Fitting a minibinder to a response regulator domain

How do you grip a protein surface where oily side chains sit among positive charges and polar backbone groups? Covering the oily parts is favorable, but any polar group that loses its water needs a new partner. That is the problem posed by this site on a response regulatory domain-containing protein from Pseudomonadota.

Target sequence: MDIAPPASVPAGKATILIVDDTPDNLKLLSSLLKDSYRVKVANNGRKALEIAAAFPPPDLILLDVVMPEMDGYEVCAALKEAPGTRNIPVIFLTGRADEADRERGFAMGAVDYIAKPVDPTAVLERVAARIPAC

Starting minibinder, 85 residues: SESRKERAVRRFKEAVAKLYAEYPEEKRKKIVAFLTKRFKELLDDDIADLLLDNFEDYSEDYPKLGVAYFLGGDTEEKLAEIINA

Folding the sequences together gives this model.
Amino acid sequence: MDIAPPASVPAGKATILIVDDTPDNLKLLSSLLKDSYRVKVANNGRKALEIAAAFPPPDLILLDVVMPEMDGYEVCAALKEAPGTRNIPVIFLTGRADEADRERGFAMGAVDYIAKPVDPTAVLERVAARIPAC
Amino acid sequence: SESRKERAVRRFKEAVAKLYAEYPEEKRKKIVAFLTKRFKELLDDDIADLLLDNFEDYSEDYPKLGVAYFLGGDTEEKLAEIINA
Repeated sequence: MDIAPPASVPAGKATILIVDDTPDNLKLLSSLLKDSYRVKVANNGRKALEIAAAFPPPDLILLDVVMPEMDGYEVCAALKEAPGTRNIPVIFLTGRADEADRERGFAMGAVDYIAKPVDPTAVLERVAARIPAC
Repeated sequence: SESRKERAVRRFKEAVAKLYAEYPEEKRKKIVAFLTKRFKELLDDDIADLLLDNFEDYSEDYPKLGVAYFLGGDTEEKLAEIINA
């Protein structure tokens, strides 16, 4: 028997962690993704960091930018600083699509952005494009 | 009069009690209490219904393993300790 750390979640769907302080946004995104993915949710940045660091880690994080206490940029910075979570792809959710916000997110290591209000097709497409292979 | 959190906890308890029904009552109660404690740590009034739905979806294909992975952390290890004690 292999003594190495446990493998990823059993075969089937990848796991998406959705982070947003608004319950309706969590519900919407969960409903869009749950047919194709396993979904975990966090309604604040601290919880998001706890879930991301714990086994089994999510395969991708959808991360709202504007949140009280700890905003999405702070969460992303913490994720990218820690060896255990730095490789998890982060897609920001933002009500703004201006170039400065996009550039800030990419400079912090995010792999993509999704504008709010979310377009279901855009969510599915961008998540599928950024999910790690296998 | 039952809150969203209370209903979610009740539904979770019912599901895991069924899942571990093959164990003797004393051990089953310990298993259920432990898993319920971990579920409560995830609960928030605003998202209780969503968490219950996600739990049900997450455990559909792999009931016992799915419960442990939904709860996350060291749940699988600690559960094994309770079962093997």

Every structure and binding outcome here comes from computation, not experiment.

In the starting model, binder L50 rests against target L26, K27 and V41. Binder D57 forms a salt bridge with target K34, and binder Y58 lies against target R38 and K40. Each step applies script-chosen mutations to the best design so far, called the reference. Mutated residues always belong to the binder.

Q: Step 1 is E41I+D46L+Y69N. E41 grazes target K47 and D46 rests on target P23. Y69, in helix 4, contacts target V9, F55 and P56 and makes a backbone hydrogen bond to K40. Do these mutations affect binding at all?

A: Yes, they greatly weaken predicted binding, and the start remains the reference. No reliable pose emerges. Losing the aromatic ring may matter, but the three effects cannot be separated.

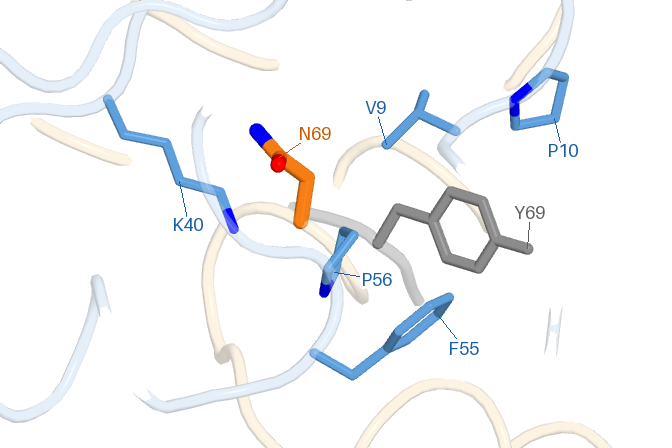
Y69N overlaid on the reference pose, with the old side chain gray, the new one orange, and target V9, K40, F55 and P56 blue. In every panel, a dashed line is a polar contact in that particular model; the text goes by what most predictions agree on, which may be fewer bonds.

Q: Step 2 is E56L+L65E+Y69D. Neither E56 nor L65 touches the target consistently, while Y69 sits against target V9, F55 and P56. Could this boost affinity?

A: Yes, predicted binding improves, and all three mutations enter the reference. D69 forms a salt bridge with target R38 and keeps the K40 and P56 contacts. E65 brushes target P10, L56 stays clear, and binder N54 gains a hydrogen bond to target S30. Pairing a carboxylate with arginine plausibly explains the gain, though no mutation is tested alone.

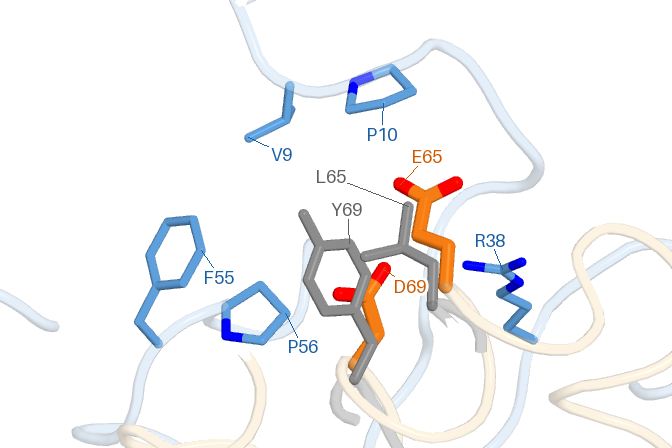
Y69D and L65E beside target P10, R38, F55 and P56.

Q: Step 3 is L50I+Y62K+E65Y. L50, in helix 3, contacts target L26, K27 and V41. Loop residue Y62 hydrogen-bonds to the backbone of target A11, and E65 brushes target P10. Is binding unchanged?

A: No, predicted binding drops sharply, so the reference stays. The binder's placement is uncertain. Isoleucine branches closer to the backbone than leucine and may fit this patch poorly.

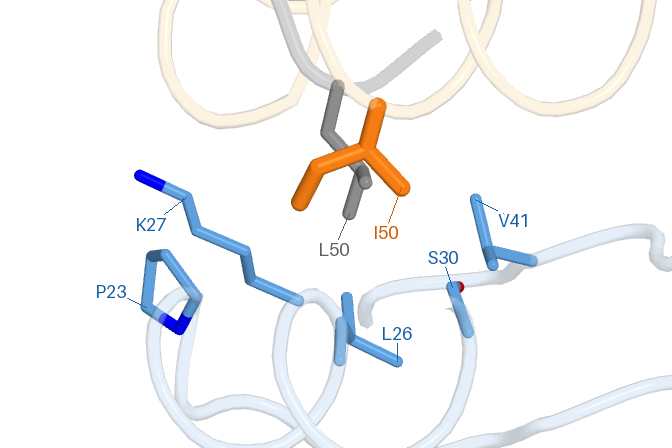
L50I among target L26, K27 and V41.

Q: Step 4 is Y62M+F70D+G73I. Y62 bonds to target A11, F70 grazes target K40, and loop residue G73 pairs backbone to backbone with target F55. Does this disrupt association?

A: Yes, severely in the prediction, and the variant is dropped without a dependable pose. Glycine allows backbone angles that isoleucine resists, so the loop may lose its shape.

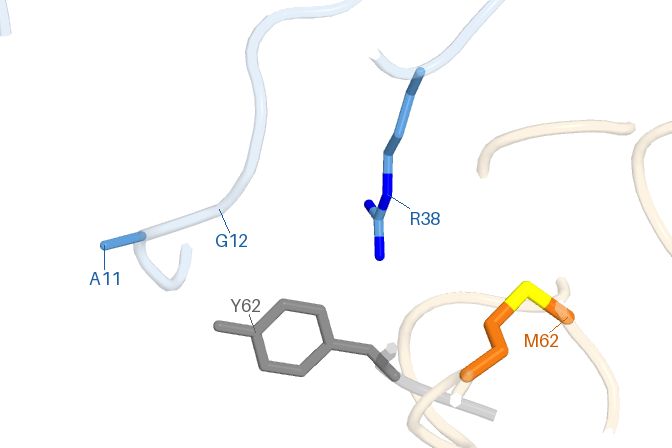
Y62M overlaid near target A11, G12 and R38.

Q: Step 5 is L42E+D69Y. L42, in helix 2, makes a backbone hydrogen bond to target K47, and D69 pairs with target R38. Would this count as affinity maturation?

A: No, predicted affinity erodes, and the reference holds. The binder shifts, placing Y69 on target A54 and F55, while E42 only skims target K47. Binder G73 loses its backbone bond, and binder R4 approaches the similarly charged target K27. The missing salt bridge may contribute to this rearrangement.

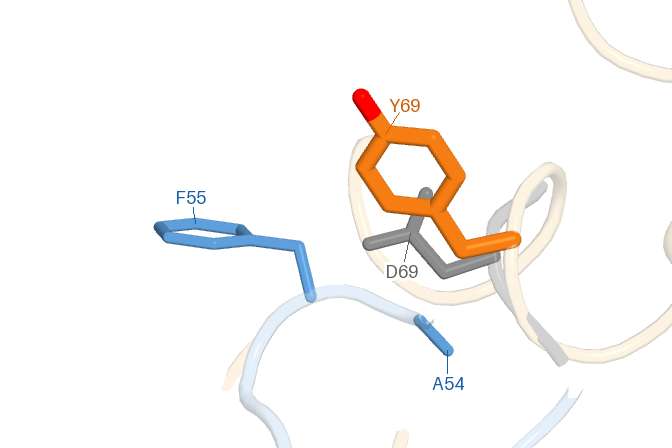
D69Y beside target A54 and F55.

Q: Step 6 is I47Q+Y62Q+F70Y. Loop residue I47 leans on target N43, Y62 bonds to target A11, and F70 grazes target K40. Does binding go up, go down or stay flat?

A: Far down in the prediction, so nothing carries forward. There is no trustworthy pose to inspect, but making position 47 polar could cost useful packing.

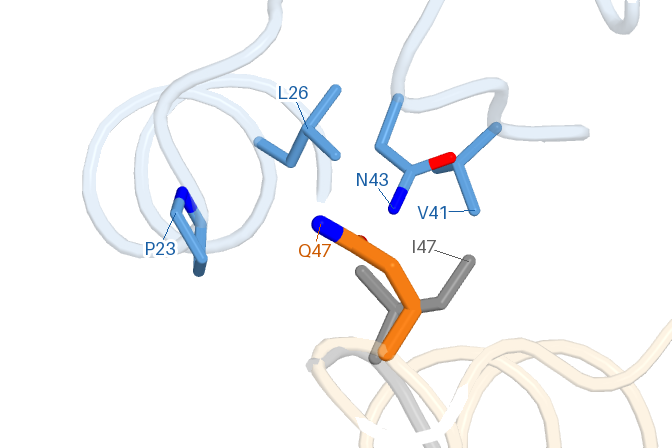
I47Q overlaid near target P23, L26, V41 and N43.

Q: Step 7 is L43Y+D69F. Loop residue L43 lightly touches target K47, while D69 engages target R38, K40 and P56. Does this do anything to binding?

A: Yes, modelled binding is much weaker, and the reference stands. The complex is poorly defined, perhaps because phenylalanine cannot replace the charge pairing.

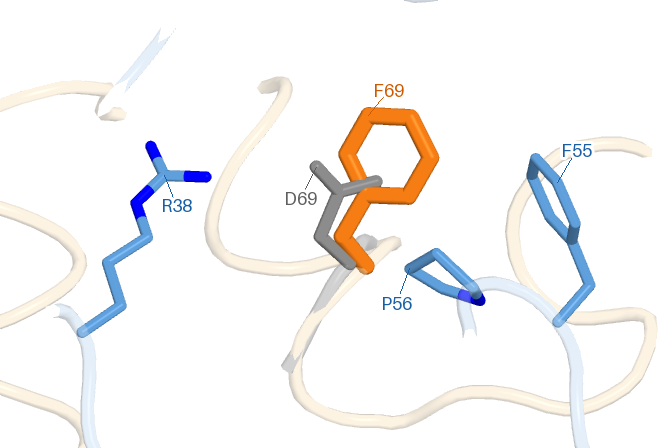
D69F overlaid near target R38, F55 and P56.

Q: Step 8 is D44N+E65W+G66E. Loop residue D44 hydrogen-bonds to target N43. In helix 4, E65 brushes target P10 and G66 has no regular partner. Could this boost binding?

A: No, it is expected to reduce binding greatly and is discarded. No convincing pose appears. Two larger neighboring side chains might crowd helix 4.

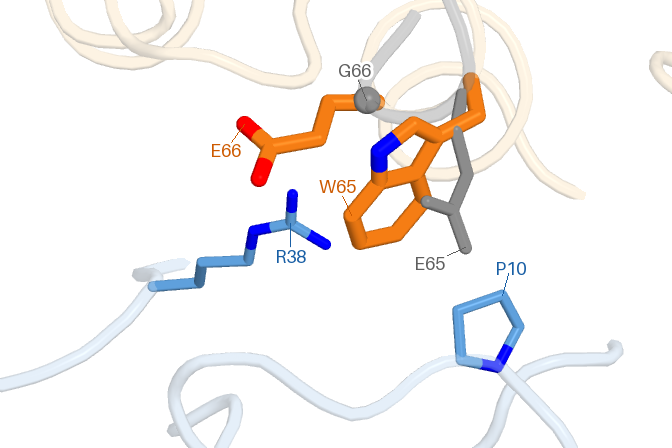
E65W and G66E overlaid near target P10 and R38.

Q: Step 9 is Y62N+F70Y. Y62 bonds to the backbone of target A11, and F70, in helix 4, just reaches target K40. Does this leave binding unchanged?

A: No, predicted binding rises, making this the reference. Y70 settles against target K40, N62 gives up the A11 bond, and binder I47 gains contact with target P23. Better packing along the lysine may be the benefit. F70Y also appears in step 6, suggesting that its companions there drive that loss.

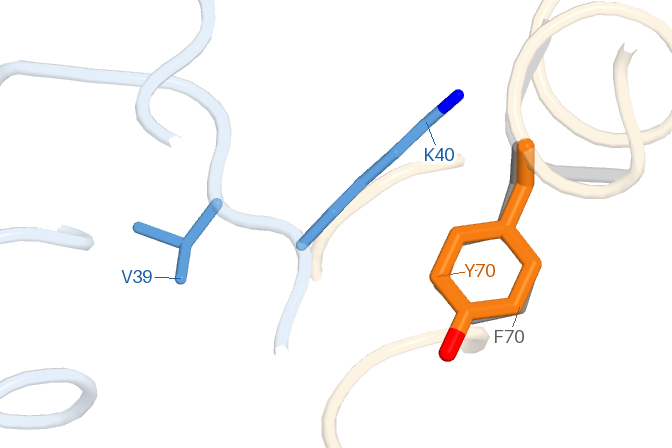
F70Y beside target V39 and K40.

Q: Step 10 is I47S+L50M+Y58Q. I47 contacts target P23, L26 and N43, L50 covers target L26, K27 and V41, and Y58 lies along target R38, V39 and K40. Does this disrupt association?

A: Yes, predicted association suffers badly, and the reference is retained. The binder finds no clear position, possibly because three packing side chains become more polar or more flexible at once.

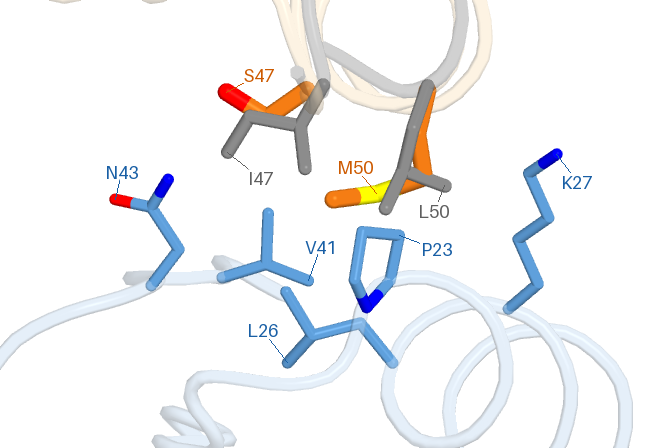
L50M and I47S overlaid near target P23, L26, K27, V41 and N43.

Q: Step 11 is L50Y+D69L+E76K. L50 sits on the patch around target L26, D69 pairs with target R38, and E76, in helix 5, has no lasting contact. Would this mature affinity?

A: No, computed affinity falls steeply, and the variant is set aside. Without a reliable pose, crowding at position 50 and the lost charge at 69 are only suspects.

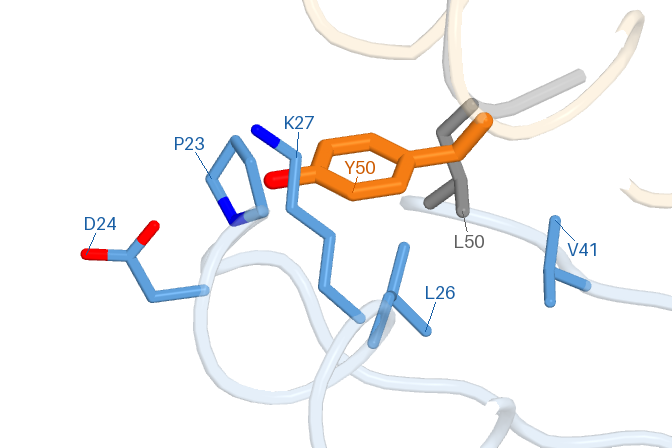
L50Y overlaid near target P23, L26, K27 and V41.

Q: Step 12 is D69I+E77W. D69 engages target R38, K40 and P56, while E77, in helix 5, has no consistent partner. Up, down or flat?

A: Down by a wide predicted margin, leaving the reference in place. The pose is uncertain, but isoleucine offers no charge to target R38, which may explain the drop.

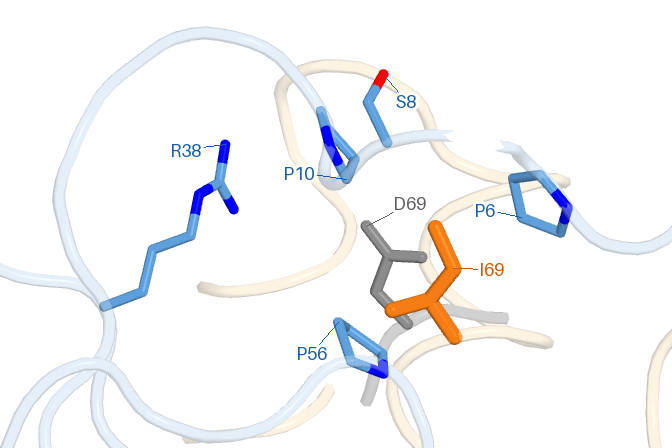
D69I near target P10, R38 and P56.

Q: Step 13 is D44I+Y58L+E76W. D44 hydrogen-bonds to target N43, Y58 in helix 3 lines the target strand from R38 to K40, and E76 is unengaged. Does binding change at all?

A: Yes, it is predicted to weaken greatly, so the reference stays. In a shifted pose, I44 touches target N43 without the hydrogen bond, and L58 retains only target R38. W76 reaches target I3, P5 and P6, but this new packing apparently cannot offset the losses.

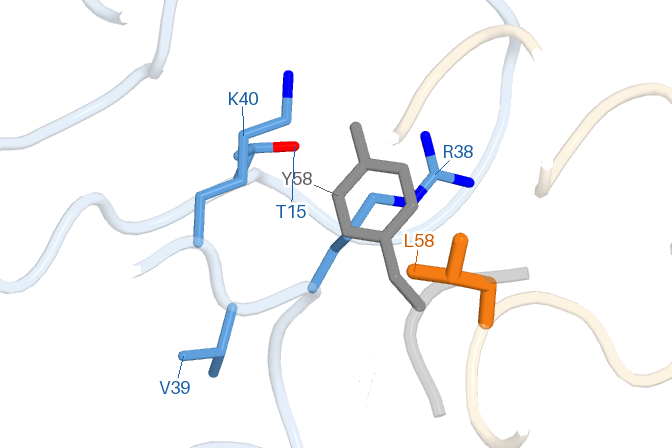
Y58L beside target T15, R38, V39 and K40.

Q: Step 14 is L51R+D69P+E77N. L51, in helix 3, skims target V41, D69 pairs with target R38, and E77 makes no persistent contact. Could this boost affinity?

A: No, expected affinity is far lower, and the mutations are dropped. No pose is well supported. Proline removes the charge and may also distort helix 4.

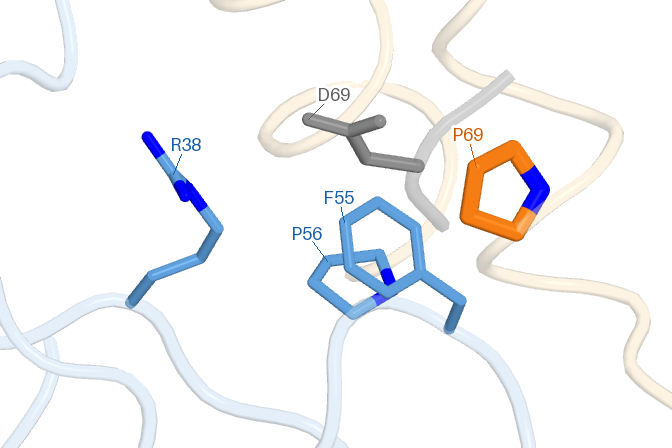
D69P near target R38, F55 and P56.

Q: Step 15 is N54Q+Y70F+E76P. N54, in helix 3, now hydrogen-bonds to the backbone of target V39. Y70 rests on target K40, and E76 is free. Does binding stay the same?

A: No, predicted binding goes down, and the reference holds. Q54 touches target V41 but lacks the backbone bond, F70 only grazes target K40, and P76 stays clear. Binder D69 also loses target P56. The length of the amide and the tyrosine hydroxyl may both matter.

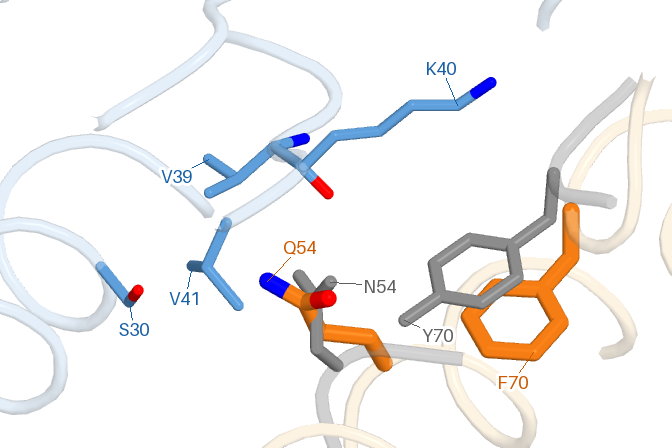
N54Q and Y70F with target S30, V39, K40 and V41.

Q: Step 16 is K5A+D44Q+E60A. K5 in helix 1 and E60 in helix 3 lack stable target contacts, while D44 hydrogen-bonds to target N43. Does this disrupt association?

A: No, predicted association improves, and all three mutations join the reference. Q44 nestles against target A42, N43 and K47 and bonds to the N43 backbone. Binder E65 gains a salt bridge with target R38. Glutamine's longer reach plausibly helps, though the alanines, which stay off the target, could act indirectly.

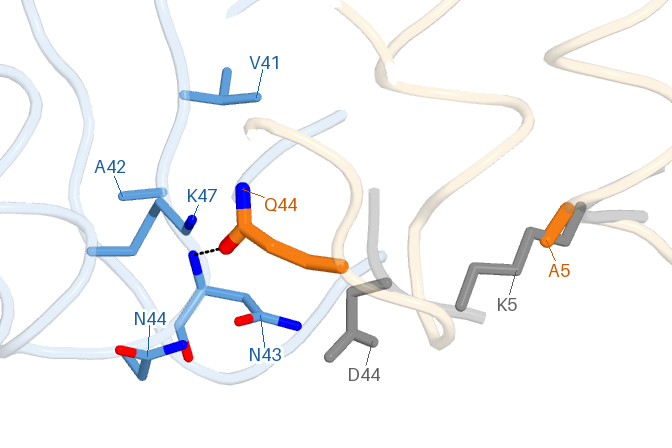
D44Q and K5A, with target A42, N43 and K47.

Q: Step 17 is D69L+Y70V. D69 engages target R38, K40 and P56, and Y70 lies against target K40. Is this an affinity-maturing change?

A: No, modelled affinity erodes heavily, and the reference stands. L69 touches target R38 without a salt bridge, V70 loses contact, and binder E41 and N54 lose their hydrogen bonds. Binder L50 and Y58 gain contacts, but these seem a poor exchange.

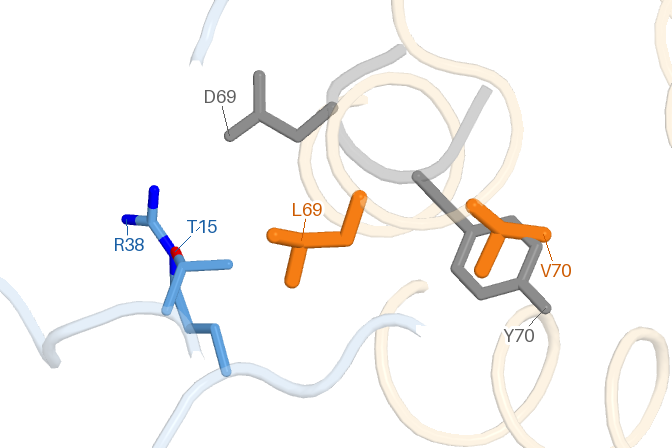
D69L and Y70V, with target T15 and R38.

Q: Step 18 is E41D+L42F+D46A. E41 makes a backbone hydrogen bond to target K47, L42 skims that lysine, and D46 brushes target P23. Up, down or flat?

A: Sharply down in the prediction, so the variant is not kept. D41 preserves the bond and F42 reaches target I51, but binder N54 loses target V41. Binder Y58 loses its backbone bond to target R38 and its contact with V39. A looser hold on that strand may be responsible, though the contacts do not clearly explain so large a drop.

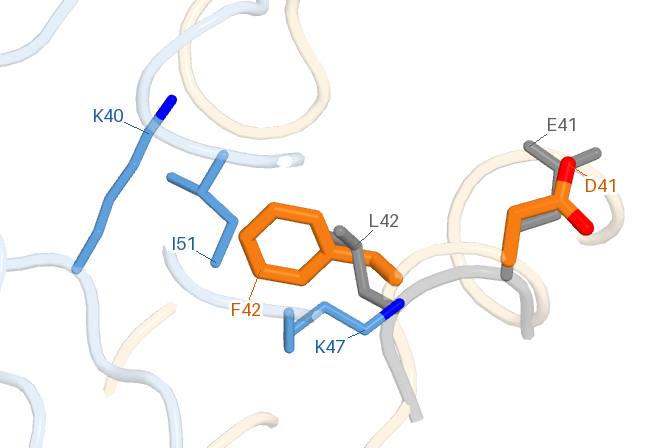
E41D and L42F near target K40, K47 and I51.

The best design overall comes from step 16, with predicted binding far better than the start. It carries K5A+D44Q+E56L+E60A+Y62N+L65E+Y69D+F70Y.

Final sequence: SESRAERAVRRFKEAVAKLYAEYPEEKRKKIVAFLTKRFKELLQDDIADLLLDNFLDYSADNPKEGVADYLGGDTEEKLAEIINA

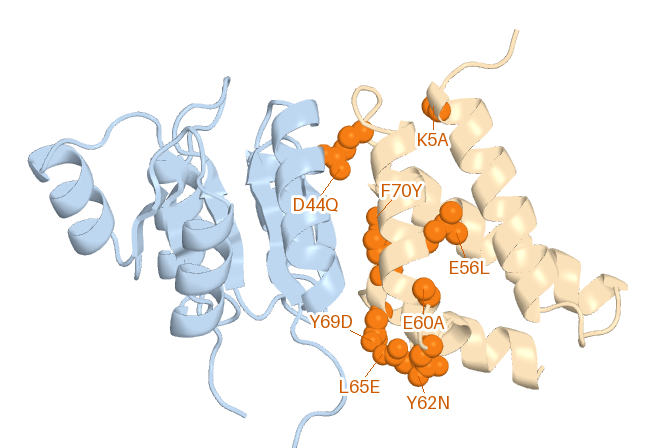
The final complex, with the target pale blue, the binder pale orange and side chains that differ from the start as orange spheres.

What does this target want? The predictions favor a binder that follows the target strand from R38 to A42 and answers the nearby positive charges. Acidic binder residues D69 and E65 pair with target R38, and binder D57 pairs with target K34. Tyrosines at binder positions 58 and 70 lie along the strand, while aliphatic I47 and L50 cover the patch around target L26.

The models also favor hydrogen bonds to the target backbone: a short amide at binder 54 for target V39, a longer one at binder 44 for target N43, and glycine at binder 73 for target F55. Binder E41 adds a backbone bond to target K47.

The predictions argue against removing the charge at binder 69, reshaping the packing residues at 47, 50 and 58, or trading central contacts for bulky groups at the rim. Because every step combines mutations, these preferences remain inferences about the individual positions.